# Substitutions in a minibinder against a bacterial MmcQ/YjbR family DNA-binding protein

Target, an MmcQ/YjbR family protein or one domain of it: MNIEEFRAYCLSFKGVYEKMPFSGVADKYSRDVLCFYVADKWFCFVNIEVFDFCCLKCQPEESGELQAGYIGIKPGWHMNKKYWISIYFNQDVPDIMIKELVGKSYEIVVRSLSKKEREKLTSDDD

Starting minibinder, 93 residues: EKKFTLEHAKAIAKFLFKEFGLKPSSKVTVDLDDVHLRIEQKHPDDPNDAIVLVLFANPEGGGLLLYQDEEDNISIYEITIDDELNVSKRRIQ

Here is the predicted structure of the unmutated complex.
């Protein structure tokens, strides 16, 4: 899976948009981080130039098993490690599993939204 | 040309401890090569349950601050620092 396929997949979820909030920072790596949002909340981010790993939300109870089971799954880069994992591309995690975990991260964020926020999401993606 | 320095990092950390009421025991990490400041306040009963602050510095020495509470509510602030090391924040989400 390449960056364009990954980006297209993340954008396929309802109400998703992308931003590069770190484009003005001094660190070169951070400037190329693309973040995927739903209702102003992150559910995934990736470096579009390096394409080394994506960072996703994960249920805390699943995180330990995932990190223990896969070399390519590490604690979330810079993020709260209780809720975030990093998944390296082109290692031992199959692309279909990466896509599945993206979908789970999206659902975690959507379930955290208020009823009003979820209704706005349905209305805006008309 | 200005650069993010240890002096900037110390001033910003002091500001953040006060502004967010951080415990003195919080872990502070400064990386001048990757140009960021990280502060982590772990919950005493669950080391995985933490408040996390990450400043991604700009060339002027301030930057973009990620504030992550123990429930992973994320807030984004613009951090500004002047030539006298006076620090301010503005929430931008």

The site consisted largely of two target loops. One included P21, F22, V25, A26 and D27, and the other ran from W77 to Y83. Target strands contributed Y37, W42, K57 and W84.

All complexes were modeled, and all binding outcomes were predicted from them rather than measured. Each round altered the baseline, meaning the best design up to that point, and was compared with it.

## Round 1: D34I and R38E

D34I with R38E left the ranking about the same, and neither was kept. Loop residue I34 removed a negative charge near target D27 but made little contact. On strand 2, R38 had packed against target H78 and hydrogen-bonded to its backbone, whereas E38 only grazed it. Opposing effects may have canceled.

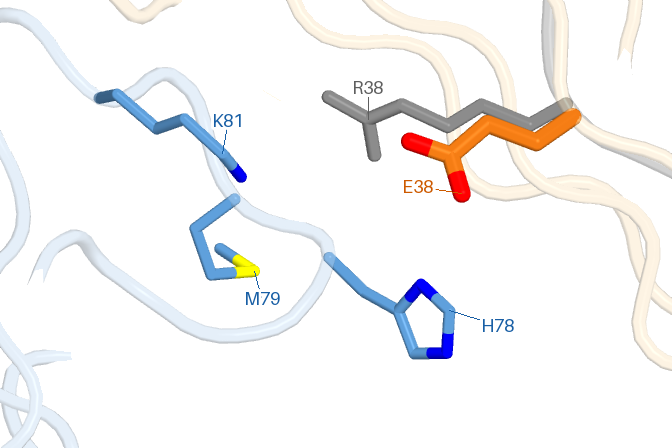
R38E, with the old side chain in gray, the new one in orange and target H78, M79 and K81 in blue. Each close-up shows one of several predicted models, with close polar atoms joined by dashes; only those that persist from model to model count as bonds in the text.

## Round 2: P59Q

With P59Q, predicted affinity was essentially unchanged, so the baseline stayed. The loop proline had rested against target A26, which glutamine scarcely reached, suggesting that this contact contributed little.

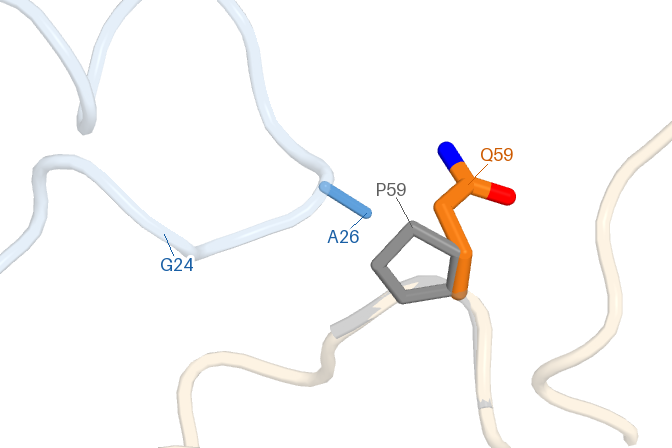
P59Q with target G24 and A26.

## Round 3: E1G and L64I

E1G with L64I ranked higher and became the baseline. Position 1 had no stable target contact in either form. On strand 4, L64 had packed against target F22, while I64 reached both F22 and V25. Elsewhere, binder I74 gained contact with target W84 and binder Q93 with target Y37, although binder L66 left F22. A better fit of isoleucine to the nonpolar patch is plausible, but L64I was not tested alone.

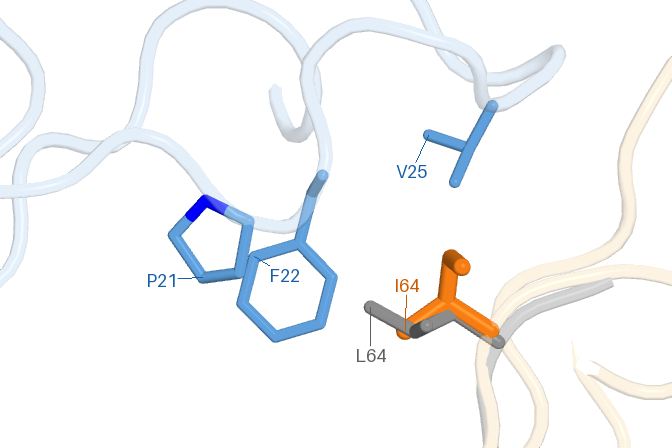
L64I with target P21, F22 and V25.

## Round 4: I74S

I74S was neither favored nor disfavored by the calculation and was set aside. On strand 5, isoleucine had lain against target W42 and W84; serine instead formed a hydrogen bond with W42. The polar contact may have compensated for the lost packing.

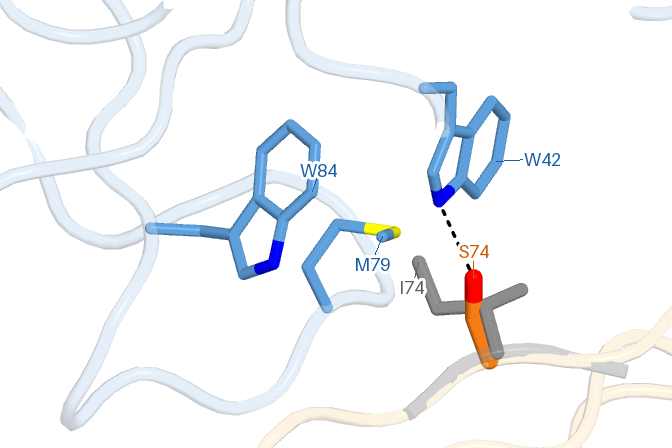
I74S with target W42, M79 and W84.

## Round 5: H36T, D49E and D72V

The variant carrying H36T, D49E and D72V was predicted to bind more weakly and was dropped. T36 gave up the histidine's packing against target D27 and H78, while E49 preserved the salt bridge to target K82. Loop residue V72 still lay against target Y83 and W84 but lacked the aspartate's salt bridge to K57 and hydrogen bond to W84. The losses at either 36 or 72 could have been responsible.

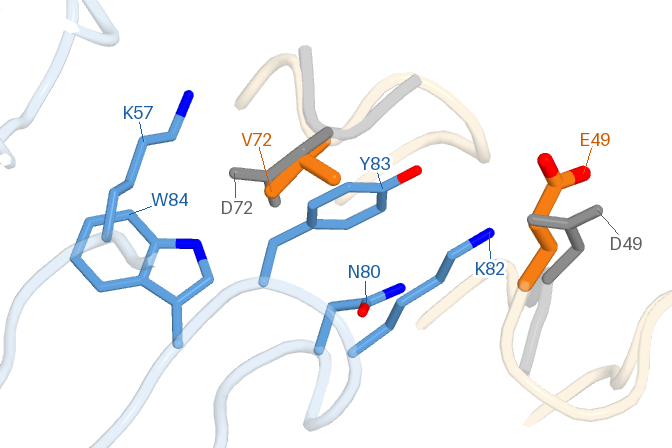
D72V and D49E with target K57, K82, Y83 and W84.

## Round 6: V54N

V54N ranked level with the baseline and was not retained. On strand 3, valine had only brushed target H78, whereas asparagine packed against it and hydrogen-bonded to its backbone. The cost of removing water from the amide may have offset that bond.

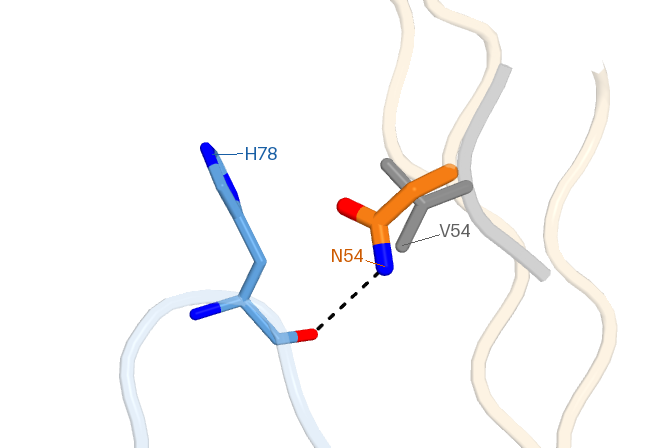
V54N with target H78.

## Round 7: F56V

Predicted binding held steady with F56V, and the baseline stood. On strand 3, phenylalanine had contacted target F22, V25 and H78. Valine retained F22 and V25, suggesting that a smaller nonpolar group sufficed.

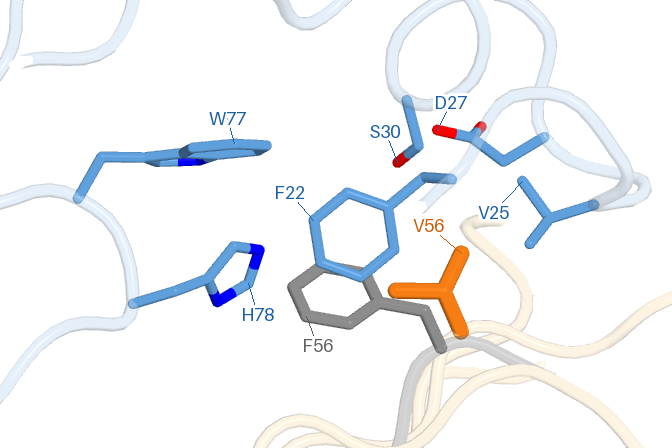
F56V with target F22, V25 and H78.

## Round 8: V52L and F56I

Combining V52L and F56I made no appreciable difference to the ranking, and neither was carried forward. On strand 3, position 52 shifted its packing from target N80 to M79. Position 56 kept target F22 and V25 and exchanged H78 for S30, again suggesting that the aromatic ring was dispensable.

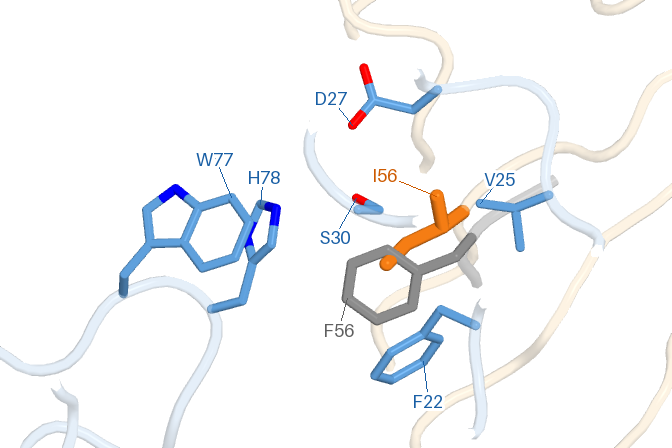
F56I with target F22, V25, S30 and H78.

## Round 9: V35M

V35M left predicted affinity about where it was and was not kept. Both side chains packed against target A26 from strand 2, and the longer methionine found no additional partner.

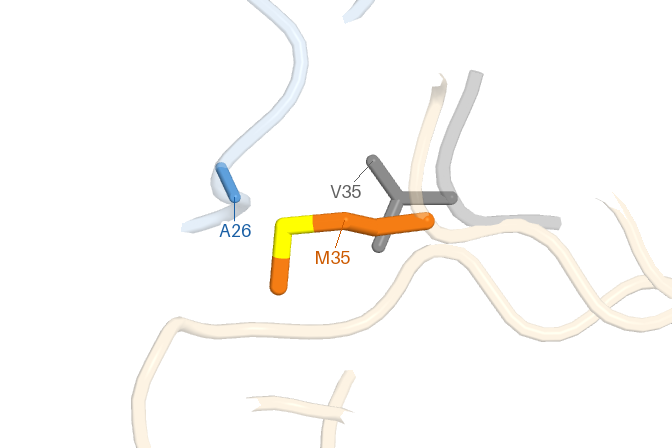
V35M with target A26.

## Round 10: N48D

The calculation showed no preference for N48D, so the baseline remained. Like asparagine, the loop aspartate rested against target K82, forming no salt bridge despite its complementary charge.

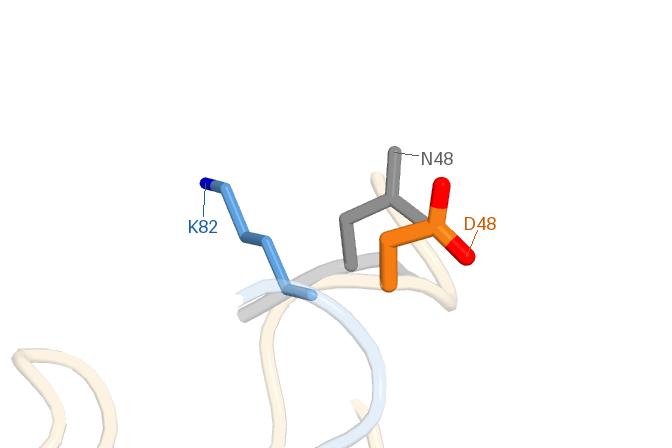
N48D with target K82.

## Round 11: D49N

Predicted affinity increased with D49N, which entered the baseline. The loop aspartate had formed a salt bridge with target K82. Asparagine packed against that lysine and hydrogen-bonded to target N80. An amide can both donate and accept hydrogen bonds and is easier to desolvate than a carboxylate, which may have suited this polar loop.

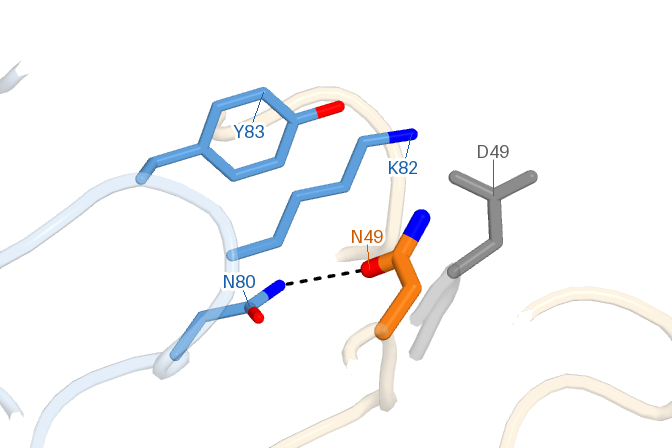
D49N with target N80, K82 and Y83.

## Round 12: I76L

The I76L variant was predicted to bind more tightly and became the baseline. On strand 5, isoleucine had contacted target P21, while leucine reached both P21 and F22. Binder H36 also gained packing against target D27. Leucine branches farther from the backbone, which probably let it cover more of the nonpolar patch.

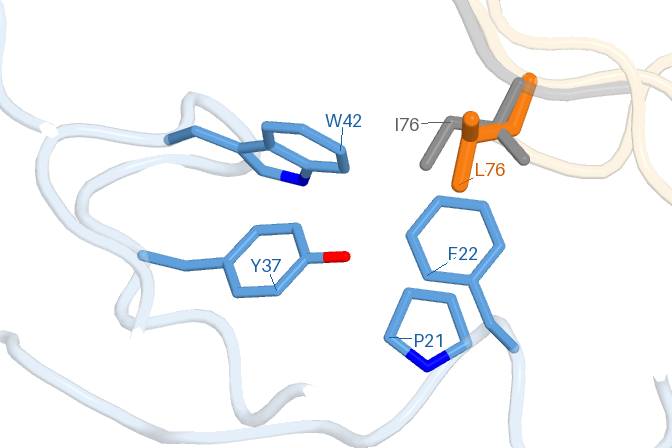
I76L with target P21, F22, Y37 and W42.

## Round 13: D34A, N48D and A50N

Together, D34A, N48D and A50N ranked lower and were discarded. A34 removed the like charge near target D27. D48 kept a backbone hydrogen bond to target K82, added one to K81 and packed against both, while N50 preserved alanine's backbone bond to target N80. These local contacts did not explain the decline. It may have reflected losses elsewhere, including hydrogen bonds from binder Q68 to target H78 and from binder E70 to target Y83.

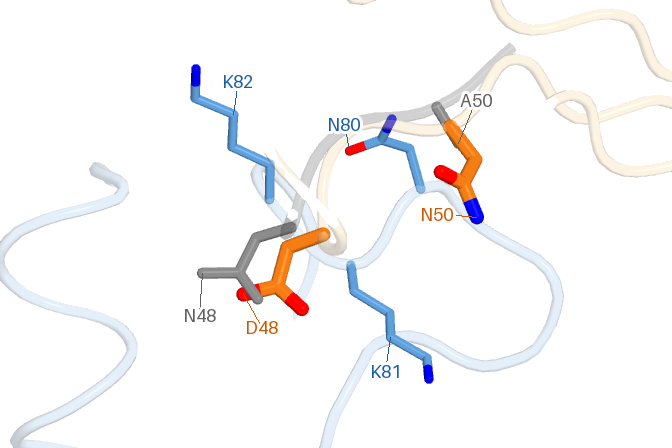
N48D and A50N with target N80, K81 and K82.

## Round 14: D34R

D34R produced no clear change in predicted binding, and the baseline was retained. Arginine replaced the like-charge pairing with target D27 by a salt bridge. Water can screen such charges on a loop, which might account for the lack of effect.

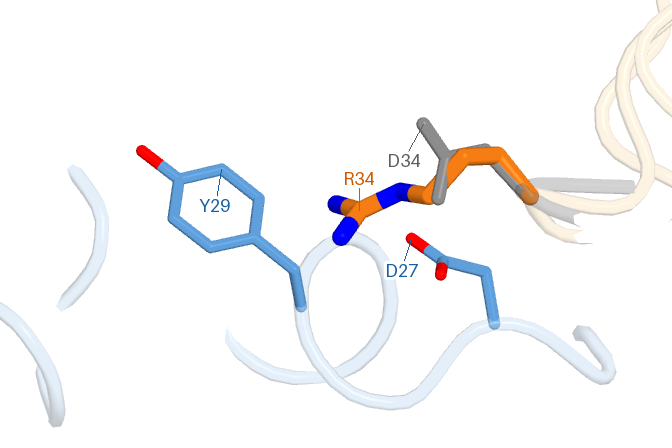
D34R with target D27 and Y29.

## Round 15: E71I and D72M

With E71I and D72M, predicted binding was far weaker, and the pair was rejected. I71 packed against target Y83, which glutamate had hardly touched. M72 contacted target K57, I108 and S112 and made a backbone hydrogen bond to K57, but the aspartate's salt bridge to K57 and hydrogen bond to W84 were gone. Binder E70 also lost its backbone bond to Y83. As in round 5, nonpolar packing apparently failed to replace these polar contacts, although position 72 was never changed alone.

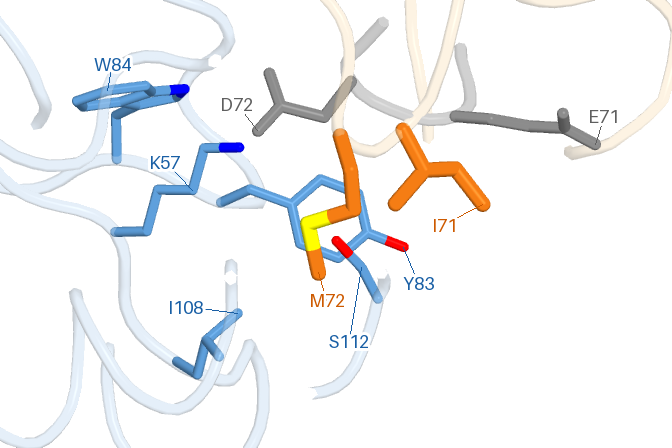
D72M and E71I with target K57, Y83, W84, I108 and S112.

## Round 16: K2S, D34R and I74E

The combination of K2S, D34R and I74E was favored by the calculation and became the baseline. K2 had lacked a stable contact, and S2 only grazed target A26. R34 again formed a salt bridge with target D27. E74 kept isoleucine's packing against target W42 and W84, hydrogen-bonded to both and added a salt bridge to target K57, while binder D72 gave up its own bond to W84.

Glutamate can lay its methylene groups against tryptophan rings while its carboxylate accepts bonds from their NH groups. Because D34R alone had been neutral, I74E was the likeliest contributor, though it was not isolated.

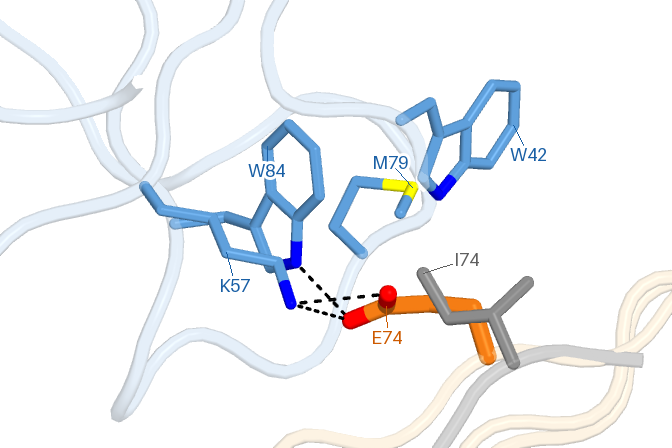
I74E with target W42, K57 and W84.

## Round 17: V35I

V35I ranked alongside the baseline and was not adopted. Isoleucine packed against target A26, as valine and methionine had, so extra bulk seemed to offer nothing here.

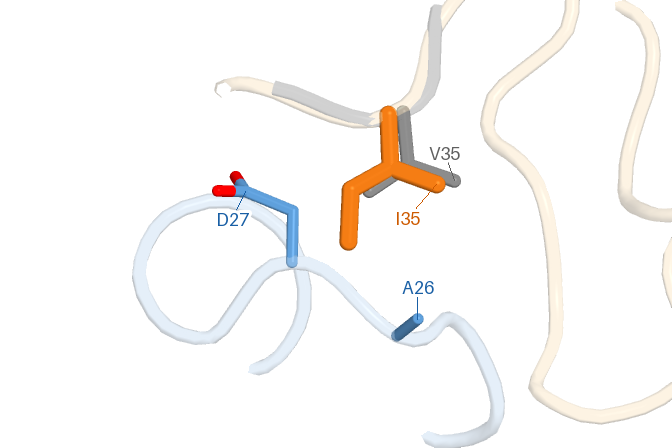
V35I with target A26 and D27.

## Round 18: N58D

Predicted affinity was much the same with N58D, leaving the baseline in place. On strand 3, both side chains made only marginal contact with target G24, V25 and A26, none of which offered a charged partner.

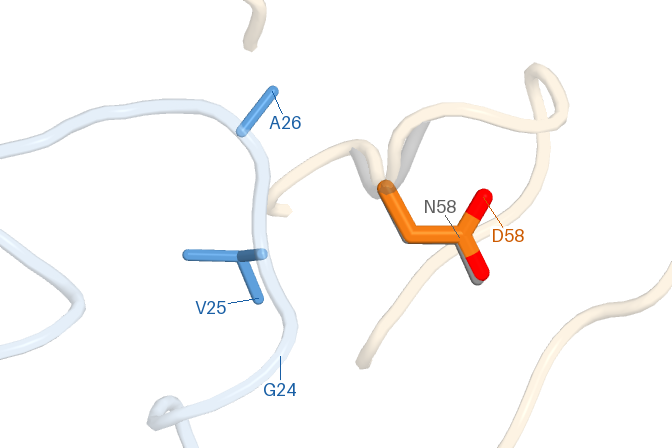
N58D with target G24, V25 and A26.

## Final design and target preferences

The best design, from round 16, carried E1G, K2S, D34R, D49N, L64I, I74E and I76L. It ranked far higher than the start, and its interface was predicted with confidence.

Final sequence: GSKFTLEHAKAIAKFLFKEFGLKPSSKVTVDLDRVHLRIEQKHPDDPNNAIVLVLFANPEGGGILLYQDEEDNESLYEITIDDELNVSKRRIQ

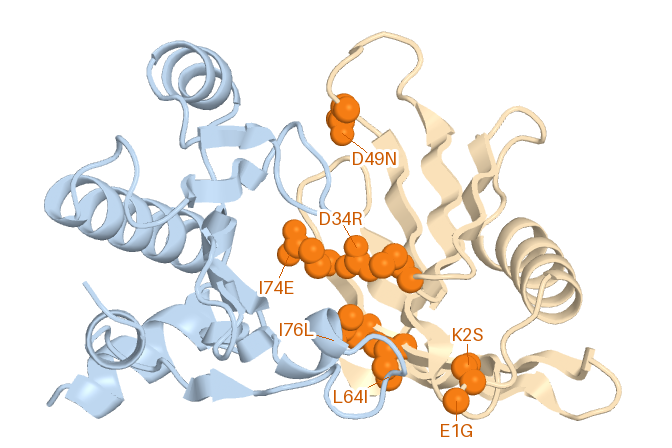
The final complex, with the target in pale blue, the binder in pale orange and side chains that differ from the start as orange spheres.

The predictions favored nonpolar side chains facing target P21, F22 and V25: leucine at binder position 76, probably isoleucine at 64, and phenylalanine, valine or isoleucine at 56. Around target W42, K57 and W84, they favored designs with binder D72 and E74, whose carboxylates both paired with the lysine, with E74 also bonding to the tryptophans.

Along target H78 to Y83, asparagine was preferred to aspartate at binder position 49. It sat within a set of hydrogen bonds from the binder's Q68 side chain and its backbone at 48, 50, 69 and 70.

Single substitutions at binder positions 34, 35, 48, 54, 58 and 59 made little predicted difference. The changes to avoid, each seen only in combination, were nonpolar replacements of D72, especially D72M with E71I, and the set of D34A, N48D and A50N.